The target is an archaeal protein containing a putative catalytic core domain of the MazG family of NTP pyrophosphohydrolases. The site is mostly helical, with exposed aliphatic and aromatic side chains bordered by acidic ones.

Target sequence: MPTFEEAKRKVAELVVAKGFGNTAREIPNKLLFAFVELGEAGDSWKKGKPRGETIEELIDVIFYVLDASRLIDPTANLDEVFEKKLAKNLTRPPRYGEAFREKLGSWSPRRRSRRLPRAPSSRPAGIRG

The binder is a nanobody, numbered sequentially along its chain rather than by an antibody scheme.

Starting sequence: EVQLQASGGGLVQAGGSLRLSCAASGRISSSGLMAWFRQAPGKEREFVTAIVWSPPYASYTDSVKGRFTISRDNAKNTVYLEMNSLKPEDTAVYYCATMTKKDKPGYLGPEGFDYWGQGTQVTVSS

A model of the two together, with the target as the first chain:
């Protein structure tokens, strides 16, 4: 399975082979196309199109953001940036537990979550406890 | 099908301003991409600016940054190009265009755009 750095390199090879924009001046255009593809994914999902089509649109977003990242800072290791960001996010308290505790703390000496909202199924469910 | 109508061109002195409009008669999706290109006599059509419908994120060629602003009015299904501090080298026929989703080329060239408006002439005198 490709790492982010491997995927970034493969996207860069495609960009060069096809004569696509390959300089820092093109960063705004890469971001522009990422917005376009994300909008197409949202439209495909809203219209109930086959789920494979929505996934392909999301892959197109990933292609553009990997390429933009390469052009923004060619020395960045995206796998290391990803792991550092993930570690930071895992230290944040659970949103539902925190919101529920605040709601209950004013009406009872002892508080417990009674209506923990269900996590959206479309996000990685492995929210840490 | 999308039909595009560009208008608002004219003759203006250097340093002056113009506002171009591109009205669409078909539906533009929320992820739609609208662009302005221009073509000077004897030259190839070149990219000027583009905007995504939602969010209205825009990109510009270097020679127009800070002078031109693209915007859109969702209610009127229209894209605008505000052109300020005009220079003689801005003289061209200006075309609006929209891009379909399929087979995007990864850069903003005319070959990636499927629907084109009629041009509107902009002439900047010195």
């Amino acid at each position: 399975m490709p790492t982010f750095e491997e995927a970034k390199r493969k996207v860069a090879e495609l960009v060069v082979a096809k004569g696509f924009g390959n300089t820092a001046r093109e960063i705004p255009n890469k971001l522009l196309f990422a917005f376009v593809e994300l909008g197409e994914a949202g439209d495909s999902w809203k219209k109930g199109k086959p789920r494979g089509e929505t996934i392909e649109e999301l892959i197109d977003v990933i292609f553009y953001v990997l390429d933009a990242s390469r052009l923004i800072d060619p020395t960045a290791n995206l796998d290391e940036v990803f792991e550092k960001k993930l570690a930071k996010n895992l230290t944040r308290p659970p949103r539902y537990g925190e919101a529920f505790r605040e709601k209950l703390g004013s009406w009872s000496p002892r508080r417990r979550s009674r209506r923990l909202p269900r996590a959206p199924s479309s996000r990685p469910a492995g929210i840490r406890g | 099908e999308v039909q595009l109508q560009a208008s608002g061109g004219g003759l203006v002195q250097a340093g002056g301003s113009l506002r171009l409009s591109c009205a669409a008669s078909g539906r533009i999706s929320s992820s739609g991409l609208m662009a302005w290109f221009r073509q000077a006599p004897g030259k190839e059509r070149e990219f000027v600016t583009a905007i995504v419908w939602s969010p209205p994120y825009a990109s510009y060629t270097d020679s127009v940054k800070g002078r031109f602003t693209i915007s859109r009015d969702n209610a009127k299904n229209t894209v605008y190009l505000e052109m300020n501090s005009l220079k003689p080298e801005d003289t061209a026929v200006y075309y609006c265009a929209t891009m379909t989703k399929k087979d995007k080329p990864g850069y903003l060239g005319p070959e990636g755009f499927d629907y084109w408006g009629q041009g509107t002439q902009v002439t900047v005198s010195s």

All structures and outcomes here are predictions, with no affinity measurements behind them.

In the starting model, the binder's CDR2 residues Val52, Pro55 and Tyr57 covered a patch formed by the target's Leu31, Leu32 and Phe35. In CDR1, Ser31 hydrogen-bonded to target Glu40. In CDR3, Met99, Lys104 and Leu108 gathered around target Phe33, while Tyr107 lay against target Phe20. Each step changed the template, meaning the best design so far, and was judged against it.

The first step, Ser59Thr/Lys104Phe/Gly106Ala, was predicted to boost binding. In CDR3, Lys104 had lain across the target's Phe33 and Val36 and formed a salt bridge with Glu37. Phe104 sat somewhere else, among the target's Val11, Leu14, Val15, Phe63 and Tyr64, a hydrophobic pocket well suited to an aromatic ring. Where Gly106 had only grazed the surface, Ala106 rested on target Phe33 and made a backbone hydrogen bond to Tyr64. The binder's Pro105 also came against target Phe20. In CDR2, Thr59 kept the serine's contact with target Pro28 and hydrogen bond to Asn29, and additionally reached Leu32. Filling the pocket is a plausible source of the gain, but the changes were not tested separately. All three entered the template.

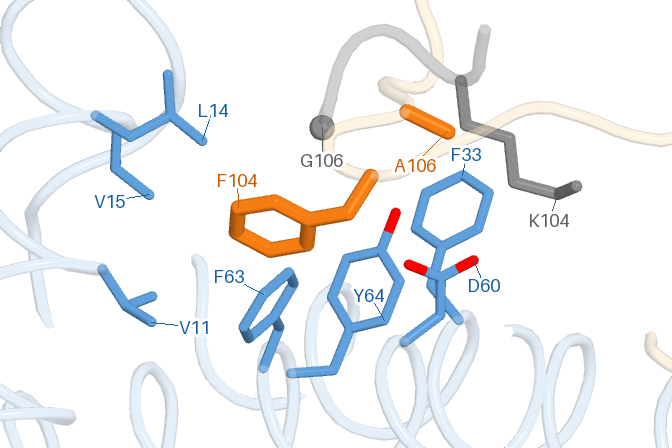
Lys104Phe/Gly106Ala near target Val11, Leu14, Val15, Phe33, Phe63 and Tyr64, with the old binder laid onto the new pose, old side chains in gray, new ones in orange and target residues in blue. The close-ups each come from a single predicted structure, whose polar contacts are dashed; a bond that most other predictions lack is treated as absent in the text.

Thr59Tyr was expected to give a weaker binder. The tyrosine still touched the target's Pro28 and Asn29, but gave up the hydrogen bond to Asn29 and the contact with Leu32. Nearby, the binder's Tyr57 lost its hydrogen bond to the backbone of target Pro28. A short side chain probably places its hydroxyl where Asn29 can use it, whereas tyrosine holds the same group too far out. Thr59 stayed.

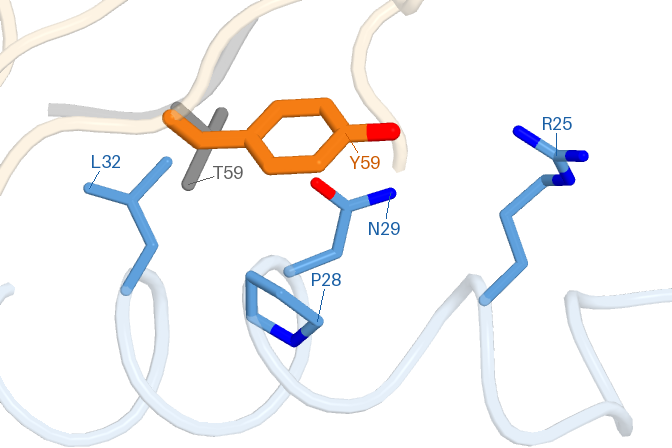
Thr59Tyr beside target Arg25, Pro28, Asn29 and Leu32.

Ser29Tyr/Tyr107Glu was predicted to be tolerated, with binding about level. Ser29 in CDR1 had only brushed target Glu40, and the tyrosine found no lasting partner. In CDR3, Glu107 lay against target Phe20 as Tyr107 had, suggesting that this contact did not need a ring. The binder's Lys101 gained a salt bridge to target Glu53, without a net benefit. Neither change was kept.

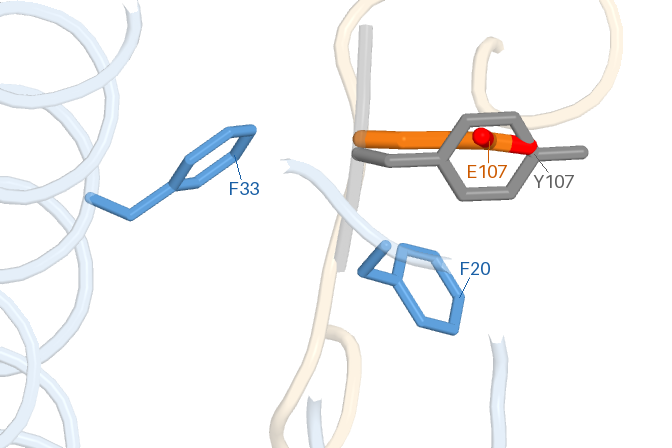
Tyr107Glu with target Phe20 and Phe33.

Leu33Ile, in CDR1, left predicted binding essentially unchanged. Leucine had touched the target's Leu32, Phe33 and Val36, and isoleucine retained all but Val36. The binder's Val52 and Leu108 drew away from target Leu32, while its Lys102 met target Glu40. Either aliphatic shape seemed adequate on this hydrophobic surface, and the template kept leucine.

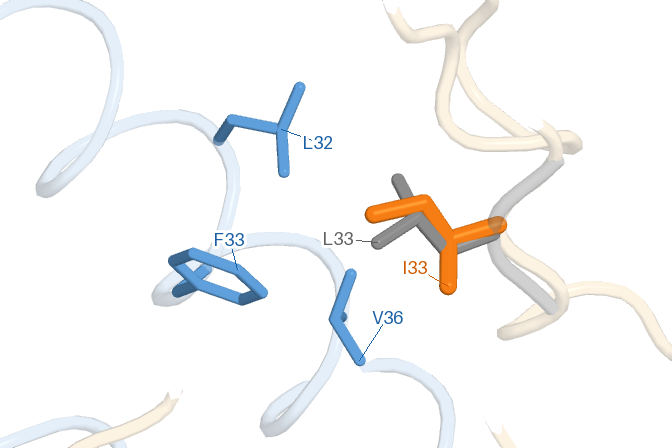
Leu33Ile facing target Leu32, Phe33 and Val36.

Tyr57Leu/Asp103Thr/Phe104Tyr was predicted to be severely damaging. The binder could no longer be placed reliably, so no new contacts could be read. Tyr57 had covered the target's Leu31, Leu32 and Phe35 and hydrogen-bonded to the Pro28 backbone, a bond that a leucine side chain cannot make. Tyrosine at 104 would bring a hydroxyl into the largely nonpolar pocket. Either might have outweighed any relief from removing Asp103, which sat near the like charge of target Asp60. The cause could not be isolated, and all three were dropped.

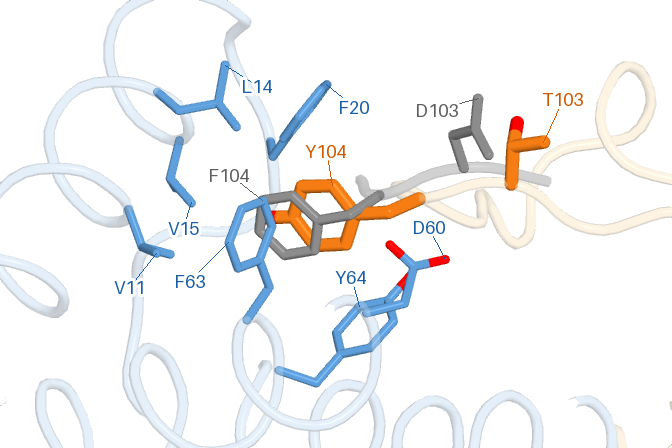
Phe104Tyr and Asp103Thr with target Val11, Leu14, Val15, Asp60, Phe63 and Tyr64.

Tyr107Asp was predicted to be advantageous and joined the template. The aspartate lay against target Phe20, just as the tyrosine had, and no other contact changed. The contacts therefore do not explain the gain. Glutamate had brought no benefit here, albeit alongside another change, so negative charge alone is a doubtful explanation. The shorter side chain may have suited the local shape of CDR3.

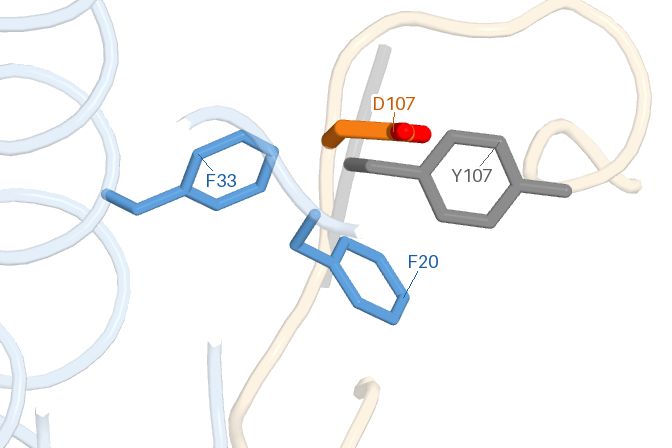
Tyr107Asp beside target Phe20 and Phe33.

Pro55Ile/Thr59Gly/Pro105Leu was expected to make a much weaker binder, and the model settled on no dependable arrangement. Pro55 had rested on target Phe35 and Pro105 on target Phe20. Proline restricts the backbone as well as offering a nonpolar surface, so replacing both may have loosened CDR2 and CDR3 together. Glycine at 59 also removed the side chain that bonded to target Asn29. The share of each change is unknown, and the template stood.

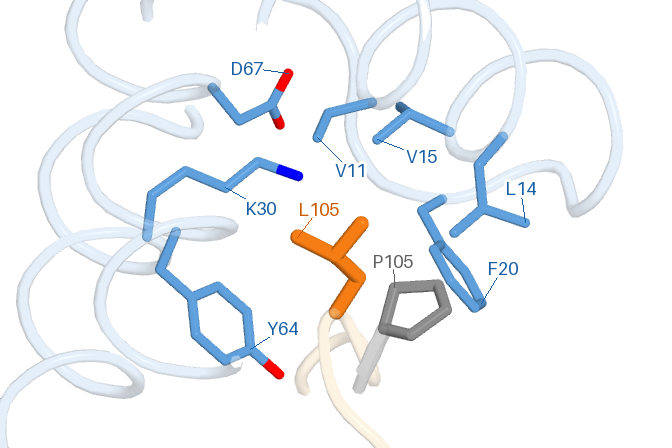
Pro105Leu with target Val11, Leu14, Val15, Phe20 and Tyr64.

Ile28Thr was predicted to be neutral. Neither side chain at this CDR1 position made a persistent contact with the target. Elsewhere, the binder's Leu33 and Lys101 picked up target Phe33 and Glu40, respectively, while its Ser30 left target Asp43. These small shifts apparently balanced out, and the change was not adopted.

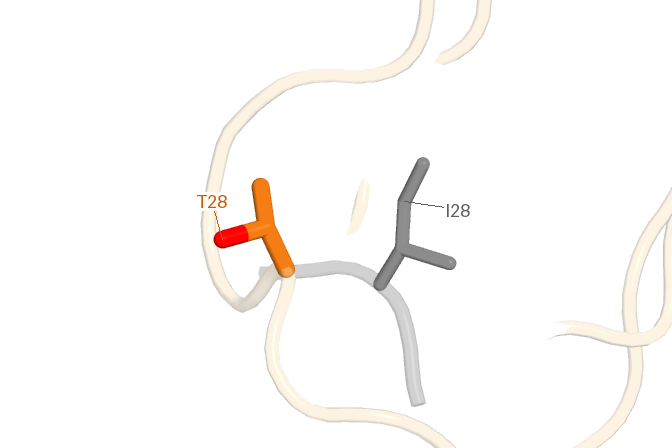
Ile28Thr, with no target residue close enough to be drawn.

Phe104Arg/Asp107Asn was predicted to diminish binding sharply. Arg104 held none of the phenylalanine's contacts in the target's hydrophobic pocket and found no stable alternative. Asn107 left target Phe20 and only skimmed Phe33. The binder's Lys101 lost target Glu57, and although its Ser31 gained a hydrogen bond to target Glu40, that did not compensate. Burying a charged group among nonpolar residues is costly, which makes the arginine the likelier cause, though the asparagine may have contributed. Both were discarded.

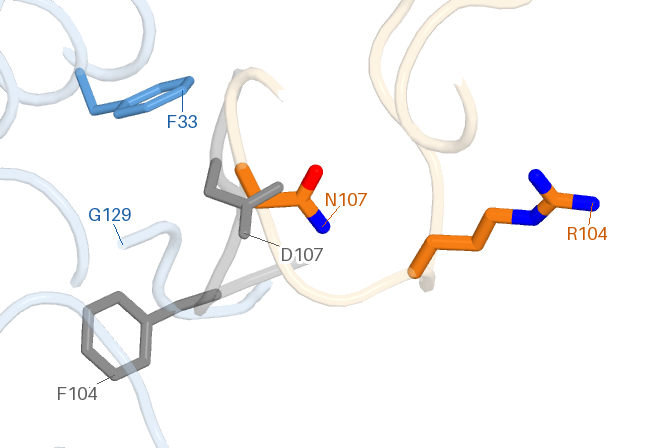
Phe104Arg/Asp107Asn, with the old binder laid onto the new pose and target Phe33 and Gly129 drawn.

Asp103Pro was predicted to be tolerated but no improvement. It removed the CDR3 carboxylate near target Asp60, and the proline made no sustained contact. The binder's Lys101 formed salt bridges with the target's Glu37 and Asp60 while losing its packing against Glu57, and binder Leu33 reached target Phe33. The electrostatics looked more favorable, so the level outcome suggests that the repulsion had been mild or that proline carried a cost of its own. Asp103 remained.

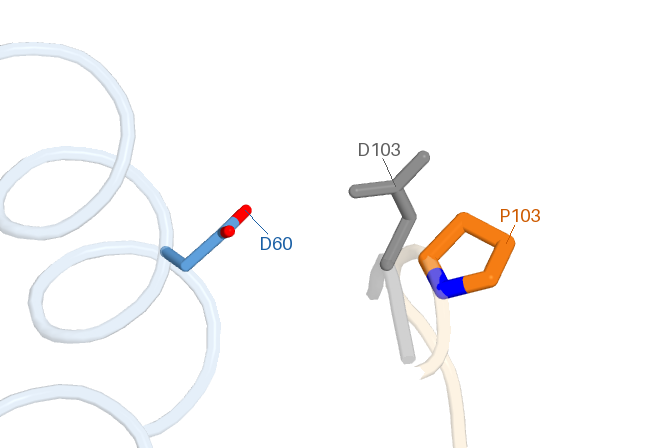
Asp103Pro near target Asp60.

Thr59Asp/Phe104Ile/Pro105Leu was predicted to be heavily damaging, leaving the binder's position uncertain. Aspartate put a charge where threonine had nestled against the target's Pro28 and Leu32. Isoleucine is hydrophobic, but shorter than phenylalanine and branched near the backbone, so it may not have filled the pocket. Leucine again removed the proline next to target Phe20. Any of these could have been responsible, and none was retained.

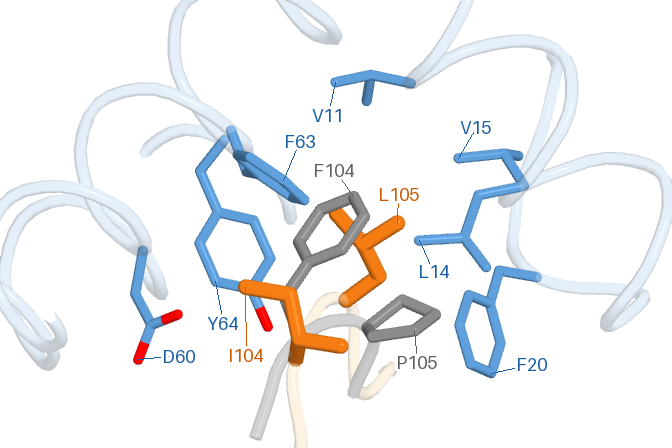
Phe104Ile/Pro105Leu with target Val11, Leu14, Val15, Phe20, Phe63 and Tyr64.

Ile28Thr/Val52Ala was expected to yield a stronger binder. Val52 in CDR2 had pressed against the target's Leu32 and Phe35, whereas alanine made only light contact with these and Val36. Thr28 came just within reach of target Lys47. The binder's Ser31 moved from target Val36 to Gly39 and hydrogen-bonded to Glu40, and binder Leu33 met target Phe33. In exchange, binder Ser30 left target Asp43 and binder Tyr57 lost its bond to the target backbone. Since Ile28Thr alone had been neutral, the gain pointed to Val52Ala, possibly in concert with the threonine. Less bulk may have let CDR1 settle more favorably. Both changes were carried forward.

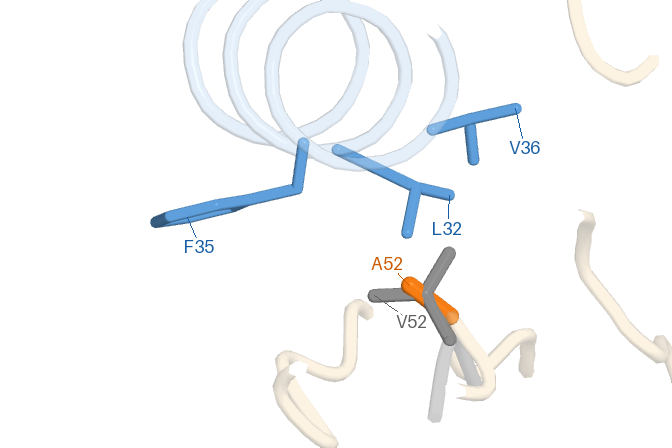
Val52Ala facing target Leu32, Phe35 and Val36.

Gly32Ala, in CDR1, was predicted to diminish binding greatly. Glycine and alanine alike lay at the fringe of the target's Val36 and Glu40, but the neighboring binder residue Ser31 lost its hydrogen bond to Glu40. Earlier templates had managed without that bond, so its loss hardly explains so large a drop. The loop may need a backbone conformation that favors glycine, or may lack room for a methyl group. Gly32 was kept.

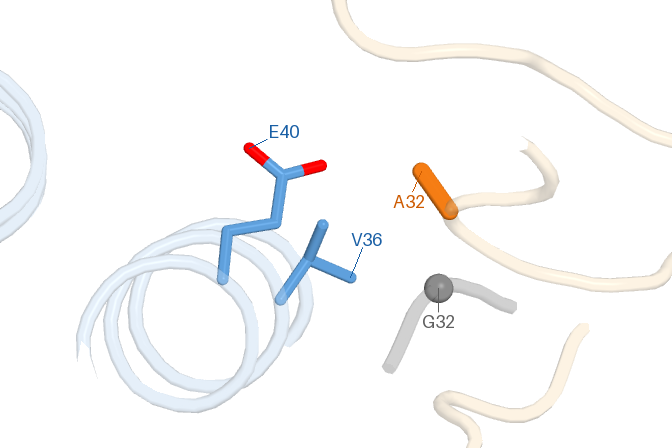
Gly32Ala beside target Val36 and Glu40.

With Pro105Val/Leu108Val, the design was expected to be a far weaker binder. Pro105 had by then been lying against the target's Leu14 and Phe20, and valine kept only a glancing contact with Phe20. Val108 still touched target Asn29 and Phe33 but fell short of Leu32. Within CDR3, Ala106 lost its backbone bond to target Tyr64, and Phe104 lost target Asp67. New contacts from binder Leu33 and Thr59 did not make up for this. The pattern suggested a disturbed CDR3, and the pair was rejected.

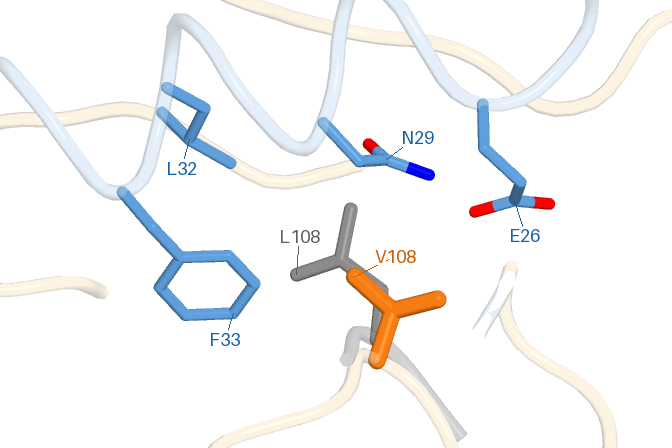
Leu108Val with target Glu26, Asn29, Leu32 and Phe33.

Leu33Met/Pro105Ile/Leu108Asn was predicted to be strongly damaging. Met33 kept the target's Phe33 and Val36 and added Leu32. Ile105 traded the proline's contacts with target Leu14 and Phe20 for a backbone hydrogen bond to Tyr64. Asn108 hydrogen-bonded to target Asn29 and stayed on Phe33, but gave up Leu32. The binder's Phe104 and Ala106 now touched target Phe20, while Phe104 lost target Val11 and Lys101 lost its salt bridge to target Glu57. The new hydrogen bonds apparently could not repay the lost hydrophobic fit and ion pair, though no single change can be blamed. The template was unchanged.

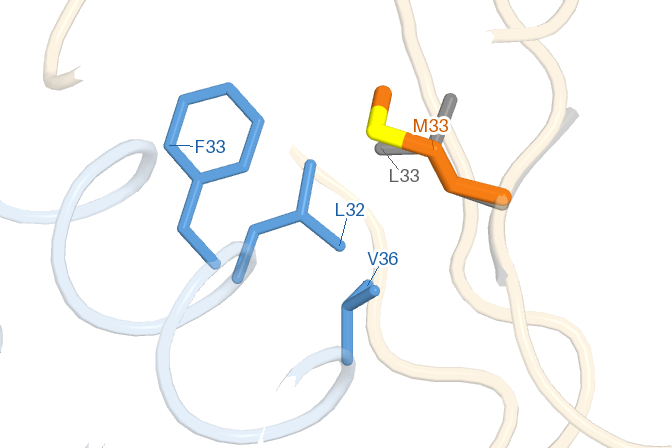
Leu33Met against target Leu32, Phe33 and Val36.

Pro56Gly, in CDR2, was predicted to boost binding and was adopted. Neither residue had a lasting contact with the target, but the adjacent Tyr57 regained its hydrogen bond to the backbone of target Pro28. The effect was presumably indirect, with a freer backbone letting the tyrosine seat itself better.

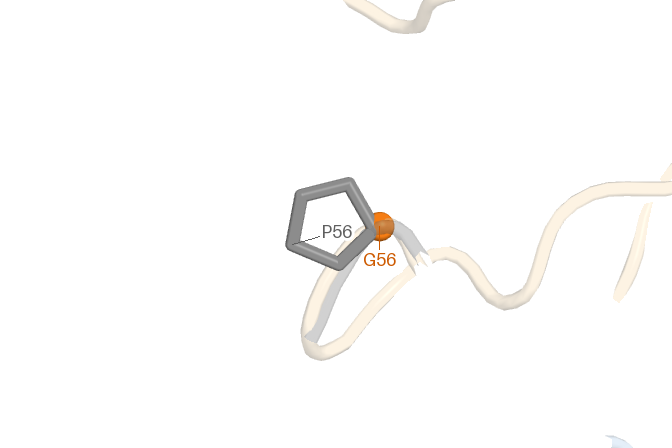
Pro56Gly, with no target residue near enough to be shown.

The best design overall carried Ile28Thr/Val52Ala/Pro56Gly/Ser59Thr/Lys104Phe/Gly106Ala/Tyr107Asp. It was expected to be a much stronger binder than the starting nanobody, and its interface was modelled with confidence.

Final sequence: EVQLQASGGGLVQAGGSLRLSCAASGRTSSSGLMAWFRQAPGKEREFVTAIAWSPGYATYTDSVKGRFTISRDNAKNTVYLEMNSLKPEDTAVYYCATMTKKDFPADLGPEGFDYWGQGTQVTVSS

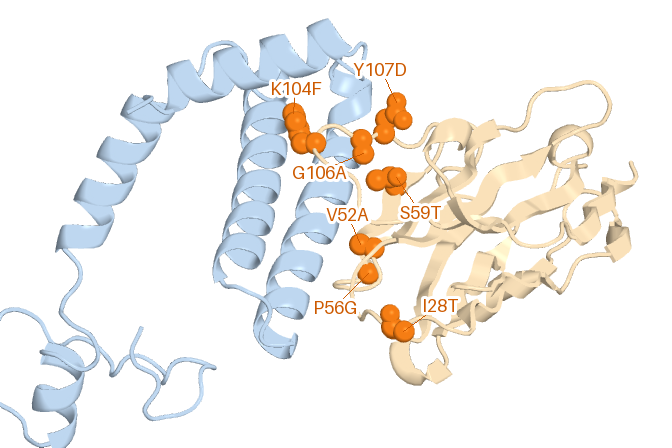
The whole final complex, with the target in pale blue, the binder in pale orange and side chains that differ from the start as orange spheres.

For this target, the predictions favor a CDR3 that places phenylalanine at 104 in the pocket of target Val11, Leu14, Val15, Phe63 and Tyr64. Around it, they favor Pro105 against target Leu14 and Phe20, Ala106 on Phe33 with its backbone bonded to Tyr64, aspartate at 107 beside Phe20, and leucine at 108 spanning Leu32 and Phe33. In CDR2 they favor Pro55 and Tyr57 over the target's Phe35 patch, a short hydroxyl side chain at 59 for target Asn29, and small residues at 52 and 56. In CDR1 they favor glycine at 32 and an aliphatic residue at 33.

Polar contacts completed the final model: binder Thr28, Ser29 and Ser31 hydrogen-bonded to target Lys47, Asp43 and Glu40, respectively, and binder Lys101 paired with target Glu37, Glu57 and Asp60. Adding such contacts did not by itself ensure a predicted gain. The clearest things to avoid are a side chain at binder position 32 and a bulky ring at 59. Replacing Phe104, Pro105 or Leu108 also looks risky, since every design that did so was predicted to bind far more weakly, although each carried other changes as well.